User: The target is an ester cyclase from Nocardiaceae: MPNDPKTEELVKDYVRALGSGDPEQVCSFYADNIVYEDTAVNRINYGIEDVKKFIASSVSAPGMTSVVDSCYATDEGFGIAWHRGGIHDHDLLGLPATGRFFTVPGASIARVKNGKIVRIRDFWNNLDLMKQLGVGIK
My starting binder is an antibody Fv: VH: EVQLVQSGAEVKKPGSSVKVSCKASGGSISNLLISWVRQAPGQGLEWMGAIFPAFSTTNYAQKFQGRVTITADESTSTAYMELSSLRSEDTAVYYCARLYTSGREKGYWGQGTLVTVSS VL: NFMLTQPHSVSESPGKTVTISCTRSSGSITDTPLQWYQQRPGSAPTTVIYEYDQRPSGVPDRFSGSIDSSSNSASLTISGLKTEDEADYYCQSLDFSKELFIFGGGTKLTVL

A model of the two together, with the target as the first chain:
């Protein structure tokens, strides 16, 4: 079943921006009235200024590999499976750098209006990340 | 800008050990993943292992497990690679490097250290 | 572990374009970032492409990287070949779960 080409291109560009380590590039994809939920850290961000702070202080460290694994896109939004990974060489979620590699699969469901993401929910497993980083093991 | 500077060439006998140093200048090695990569004459690049000095996290390629020890001294910004039970097949140029994993910084390499193993 | 396979050698004339391939044996080429290094004789390798298609500062734009998911491969393309481009080229990726770095076998580029 074919994806909407415009939305699929948006997804490709957005996910590359997530991996770039540039918060301004990431935030350029969001509408001013964005609602961004990260379910793994139980956080909802309302409006572009709240989201900018969240992205800049990042649950996800800037400069990750971020790859679309599957994409289902309409002219009104998208659902994607992705994976993100890298090395834990910066503080992450309050954890000092460990030098461990990590890779976590996840999914996002988003609504798009006028070429901008207006709502997005991210789903991923925070316990999986913590186990890969060795949190609570030693 | 961080630069990696390695110790000089060495000639070793079979059965002995070699320890090569890699000093970072222009910055700390504490939060850099420092890899060791070797290249035998006329051959390709072969990753041996790495260390993350701030947490003393080490990882070794299976081929070298048991013969290689990678350490670091944060106070001197220096990483070390020691290879034991040397054989003639271990004759190679040994590089330290920060290889790309994620983020914006490009990787960078030391100048290499020739280790010759001969009787 | 997966393997990265490169052609042993390629050659082309000055001013022409060459493409060097790097094929991943298992898992997807997009699972982990892939880099390209240039190594001139007697010198340490230097990065010419990181994360598939990104150029470090100072690398000419005639160097480009791409991927092809259908063949599970990455490519380094060098246009406007110069004699100074004669070198060995290596692709490199990593395995996040095993915490390993993996190099391709290398490709010798001759500029004739």
């Amino acid at each position: 079943m074919p994806n909407d080409p415009k939305t699929e291109e948006l997804v490709k560009d957005y996910v590359r921006a997530l991996g770039s380590g540039d918060p301004e590039q990431v935030c350029s994809f969001y509408a001013d009235n964005i609602v961004y939920e990260d379910t793994a850290v139980n956080r909802i961000n309302y409006g572009i200024e709240d989201v900018k702070k969240f992205i800049a202080s990042s649950v996800s460290a800037p400069g990750m590999t971020s790859v679309v694994d599957s994409c289902y896109a309409t002219d009104e939004g998208f659902g994607i499976a992705w994976h993100r990974g890298g090395i834990h060489d910066h503080d992450l979620l309050g954890l000092p750098a460990t030098g461990r590699f990590f890779t976590v699969p996840g999914a996002s469901i988003a609504r798009v209006k006028n070429g901008k993401i207006v709502r997005i929910r991210d789903f991923w497993n925070n316990l999986d990340l913590m186990k890969q980083l060795g949190v609570g093991i030693k | 800008e961080v630069q990696l500077v390695q110790s000089g060439a060495e000639v070793k006998k079979p059965g002995s050990s070699v320890k090569v140093s890699c000093k970072a200048s222009g910055g700390s090695i504490s939060n850099l993943l420092i890899s060791w990569v070797r290249q035998a004459p006329g051959q390709g690049l072969e990753w041996m292992g790495a260390i993350f000095p701030a947490f003393s996290t080490t990882n070794y390629a299976q081929k070298f497990q048991g013969r290689v020890t990678i350490t670091a001294d944060e106070s001197t910004s220096t990483a070390y690679m020691e290879l034991s039970s040397l054989r003639s097949e271990d004759t190679a140029v040994y590089y330290c490097a920060r290889l790309y994993t994620s983020g914006r910084e490009k990787g960078y390499w030391g100048q290499g250290t020739l280790v010759t193993v001969s009787s | 572990n997966f393997m990265l396979t490169q052609p042993h050698s390629v050659s082309e004339s000055p001013g022409k374009t060459v493409t060097i391939s790097c094929t991943r044996s298992s898992g997807s080429i997009t699972d982990t970032p892939l880099q390209w290094y240039q190594q001139r004789p007697g010198s340490a390798p230097t990065t010419v492409i990181y994360e598939y298609d990104q150029r470090p500062s100072g690398v000419p734009d005639r160097f480009s990287g791409s991927i092809d998911s259908s063949s599970n491969s990455a490519s380094l393309t060098i246009s406007g070949l110069k004699t100074e481009d004669e070198a060995d080229y290596y692709c490199q990726s990593l395995d996040f779960s095993k915490e390993l770095f993996i190099f391709g076998g290398g490709t010798k580029l001759t500029v004739l």
Where is the site?

Model: It spans target strands T65–V67, H83–H88 and G99–T103, adjoining loops, and a helical patch around R16. Numbering is sequential along each chain. All structures and binding effects here are predictions, not measurements, and may be mistaken.

User: How does light-chain F96D look for binding?

Model: Poor; predicted binding deteriorates sharply. In CDR-L3, phenylalanine lies against target G85, G86 and F101–T103. With aspartate, no reliable pose emerges, probably because a small, charged group cannot replace that broad nonpolar contact.

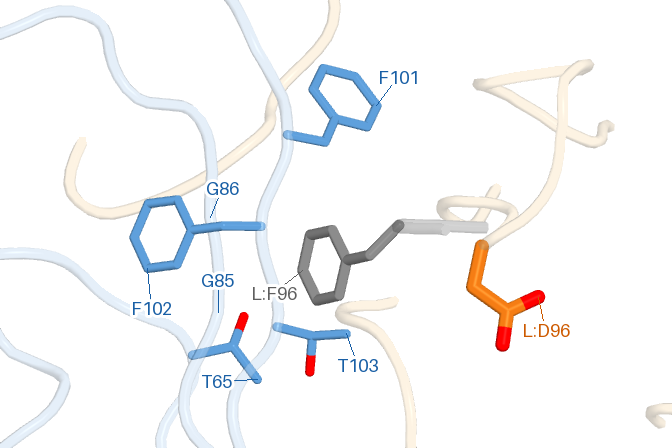
Light-chain F96D is overlaid on the earlier pose, with the old side chain gray, the new orange, and target residues including G85, G86 and F101–T103 blue. Dashes in these pictures mark polar contacts in a single prediction; the text counts only contacts that most of the models share.

User: Does light-chain D31H reduce affinity?

Model: Yes, predicted affinity decreases. This CDR-L1 aspartate hydrogen-bonds through its backbone to target H83, which histidine only grazes. The bulkier side chain may shift the loop.

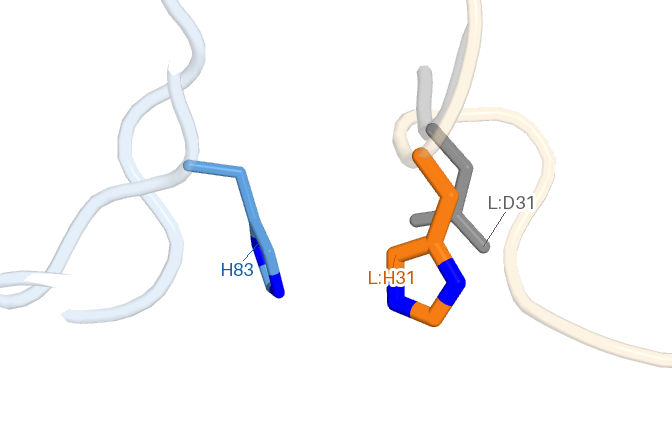
Light-chain D31H is shown beside target H83.

User: Does the heavy-chain L33R candidate hold the target more tightly?

Model: Seemingly not; its modelled grip loosens greatly. The CDR-H1 leucine rests on target I87 and F101, whereas arginine yields no dependable pose. That hydrophobic patch probably cannot accommodate a long, charged side chain.

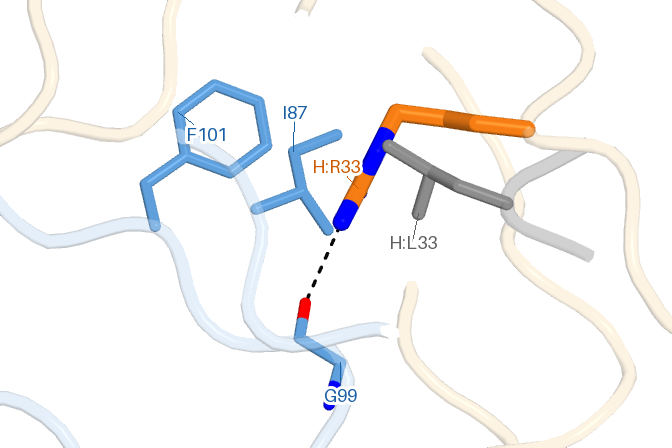
Heavy-chain L33R appears with target I87, G99 and F101.

User: Compared with the reference, still the starting design, does heavy-chain F55R improve binding?

Model: Yes, predicted binding improves, making this the new reference. In CDR-H2, arginine keeps phenylalanine's contact with target T98 and adds a hydrogen bond to the A97 backbone. That apparently outweighs losing the bond between light-chain D31 and target H83.

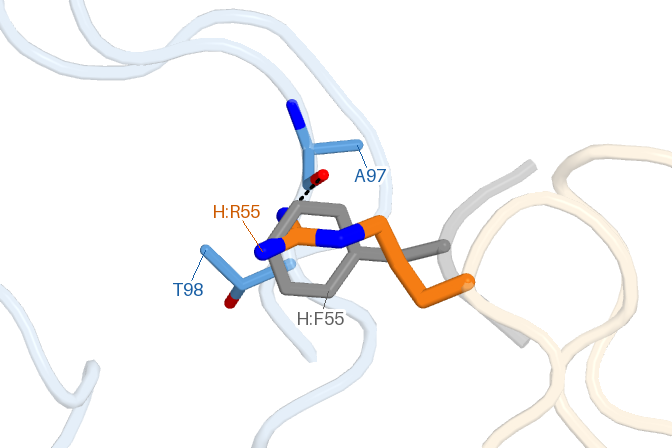
Heavy-chain F55R is shown with target A97 and T98.

User: How does heavy-chain F52K look?

Model: Poor; computed binding falls steeply. The CDR-H2 ring covers target D89 and A97–G99, and the lysine candidate cannot be placed with confidence. A flexible, charged chain seems a poor substitute for a flat ring, even near an acid.

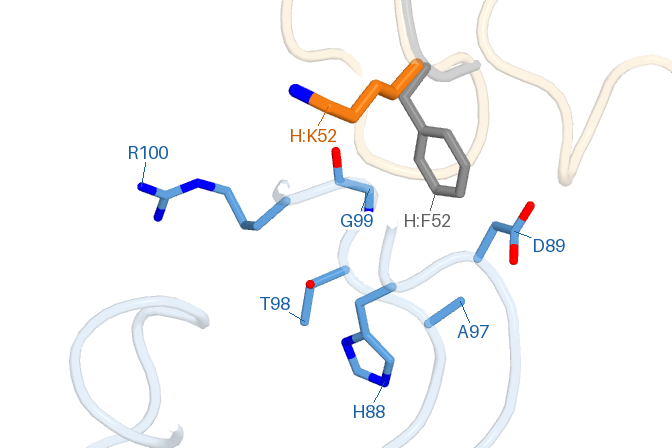
Heavy-chain F52K is overlaid on the earlier pose near target D89 and A97–G99.

User: Does light-chain P33T reduce affinity?

Model: No, predicted affinity seems steady. Threonine gives up most of this CDR-L1 proline's contact with target T65. Perhaps in compensation, light-chain E51 settles against that residue and light-chain D31 regains its bond to target H83. The reference keeps proline.

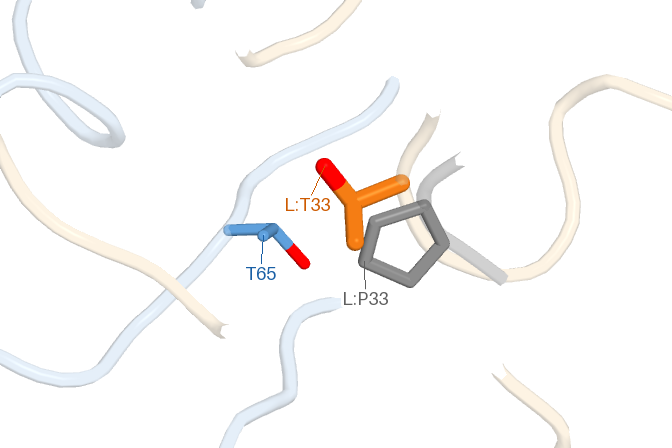
Light-chain P33T appears beside target T65.

User: Does the heavy-chain F52M candidate hold on more tightly?

Model: Seemingly not; its predicted grip loosens. Methionine still meets target D89 and G99 and reaches I87, but loses A97 and T98. Hydrophobicity alone appears insufficient here.

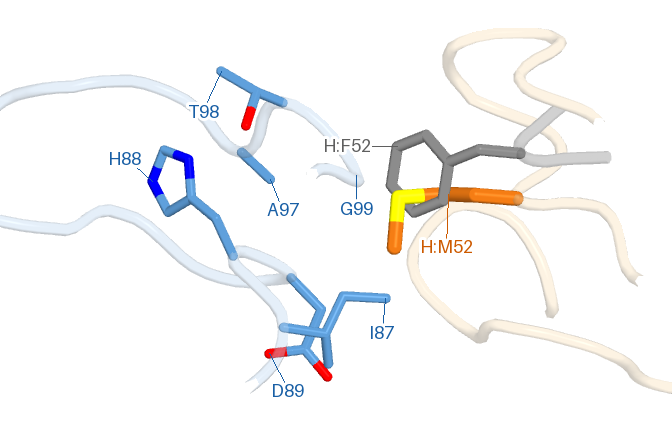
Heavy-chain F52M is shown among target I87–D89 and A97–G99.

User: Against the reference, does light-chain E99V improve binding?

Model: No, predicted binding declines greatly. The CDR-L3 glutamate forms a salt bridge with target R100 and a hydrogen bond to the target F101 backbone. Valine still touches that phenylalanine but can make neither bond. Heavy-chain R98 also loses its salt bridge to target D89, and light-chain T30 its backbone bond to target H83, suggesting a wider disturbance.

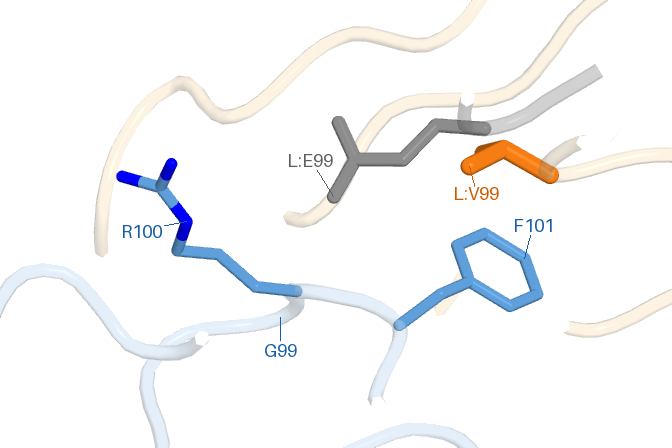
Light-chain E99V appears with target G99, R100 and F101.

User: How does heavy-chain R55K look?

Model: Unremarkable, with predicted binding about unchanged, so arginine stays. Lysine keeps the contact with target T98 but lacks the bond to A97, while heavy-chain R104 gains contact with target P62. That bond may therefore not be the whole reason for arginine's earlier benefit.

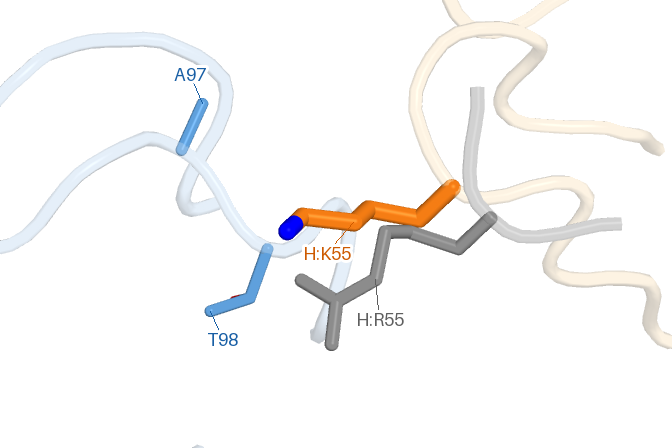
Heavy-chain R55K is shown beside target A97 and T98.

User: Does heavy-chain I34L reduce affinity?

Model: No, computed affinity seems steady. Neither of these similar side chains makes lasting contact with the target from this CDR-H1 position. The mutation is not kept.

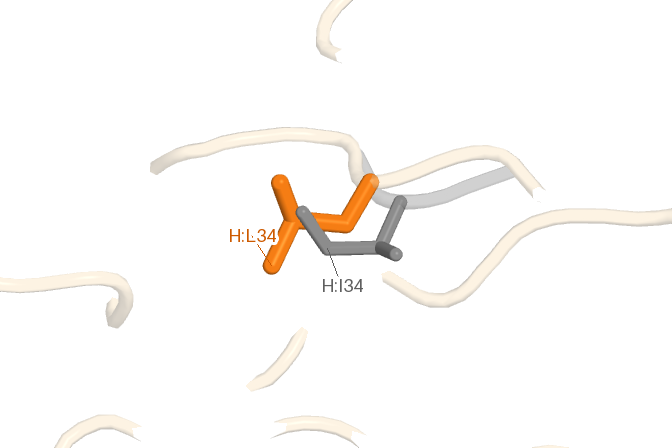
Heavy-chain I34L is shown with no target residue close enough to draw.

User: Does the light-chain D95G candidate hold on more tightly?

Model: Seemingly not; its modelled grip is far looser, with no trustworthy pose. The aspartate only brushes target F101, so direct contacts do not explain this. Glycine may make CDR-L3 too flexible to position its other residues.

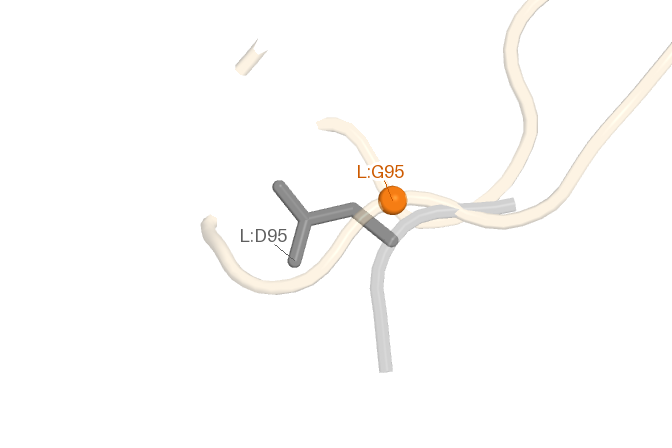
Light-chain D95G is overlaid on the earlier pose, with no target residue within drawing range.

User: Does heavy-chain F52L bind better than the reference?

Model: No, predicted binding declines sharply. Leucine retains target D89, A97 and G99 but loses T98. Heavy-chain R55 and T101 also stop resting against target T98 and F101, respectively. New contacts, from heavy-chain T57 to target T98 and G99 and from light-chain L94 to target I87, apparently cannot make up for the missing ring.

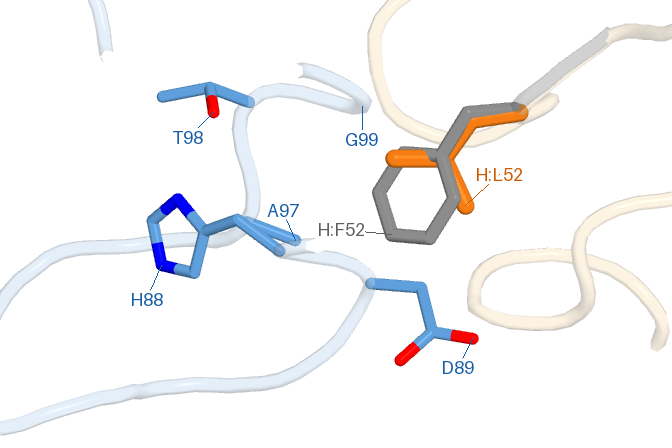
Heavy-chain F52L appears near target D89 and A97–G99, with the old binder overlaid on the new pose.

User: How does light-chain T32S look?

Model: Promising: predicted binding improves, and this candidate becomes the reference. Neither residue steadily contacts the target, so the effect looks indirect. Removing a methyl group from CDR-L1 may let nearby loops settle: light-chain E51, Q54 and F96 gain contact with target T65, R16 and F102, respectively.

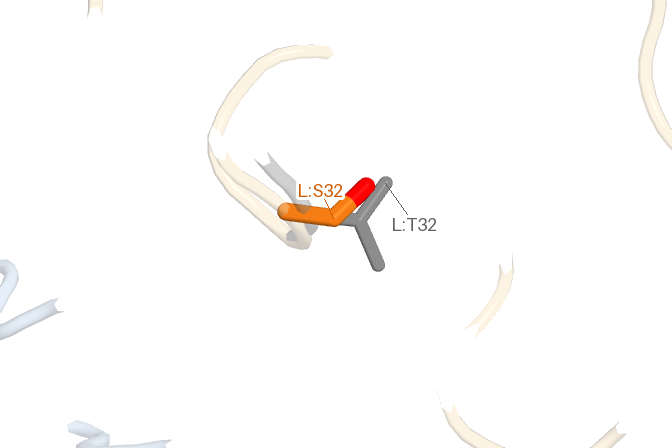
Light-chain T32S is shown with no target residue near enough to include.

User: Does light-chain E51N reduce affinity?

Model: Yes, predicted affinity decreases. The CDR-L2 glutamate lies against target T65 and hydrogen-bonds to it. Asparagine, shorter and neutral, only skims target G19 and T65, possibly for lack of reach. Light-chain Q54 also loses contact with target R16.

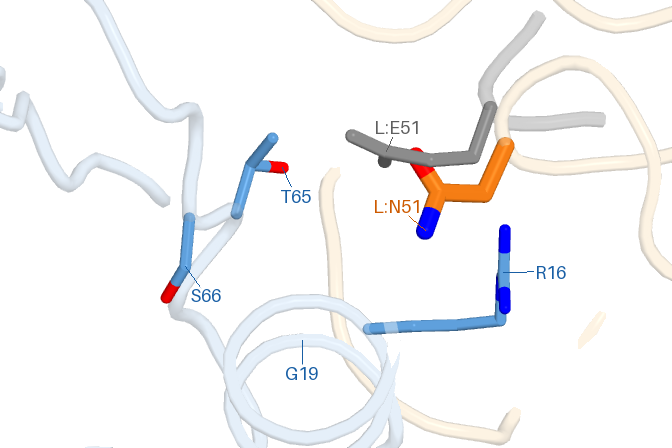
Light-chain E51N appears with target R16, G19, T65 and S66.

User: Which design is best overall?

Model: Heavy-chain F55R + light-chain T32S, which has a confidently modelled interface and is predicted to bind far better than the start.
Its sequence is: VH: EVQLVQSGAEVKKPGSSVKVSCKASGGSISNLLISWVRQAPGQGLEWMGAIFPARSTTNYAQKFQGRVTITADESTSTAYMELSSLRSEDTAVYYCARLYTSGREKGYWGQGTLVTVSS VL: NFMLTQPHSVSESPGKTVTISCTRSSGSITDSPLQWYQQRPGSAPTTVIYEYDQRPSGVPDRFSGSIDSSSNSASLTISGLKTEDEADYYCQSLDFSKELFIFGGGTKLTVL

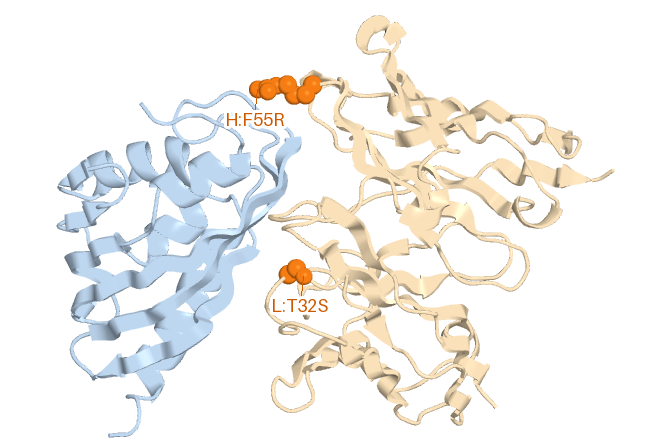
The final complex shows the target in pale blue, the binder in pale orange, and the mutated side chains as orange spheres.

User: What does this target want from a binder?

Model: The predictions favor nonpolar contacts at the core: light-chain F96 across the target strands, heavy-chain L33 on target I87 and F101, and heavy-chain F52 over target D89 and A97–G99. Around these, they favor glutamate at light-chain 99 for target R100 and at light-chain 51 for target T65, arginine or lysine at heavy-chain 55 beside target T98, and a small serine at light-chain 32.

They disfavor the charged replacements tried in the core, swapping the heavy-chain F52 ring for methionine or leucine, and giving up either glutamate's polar bonds. They also favor keeping light-chain D31 and D95, whose side chains contribute little direct contact but may help shape their loops.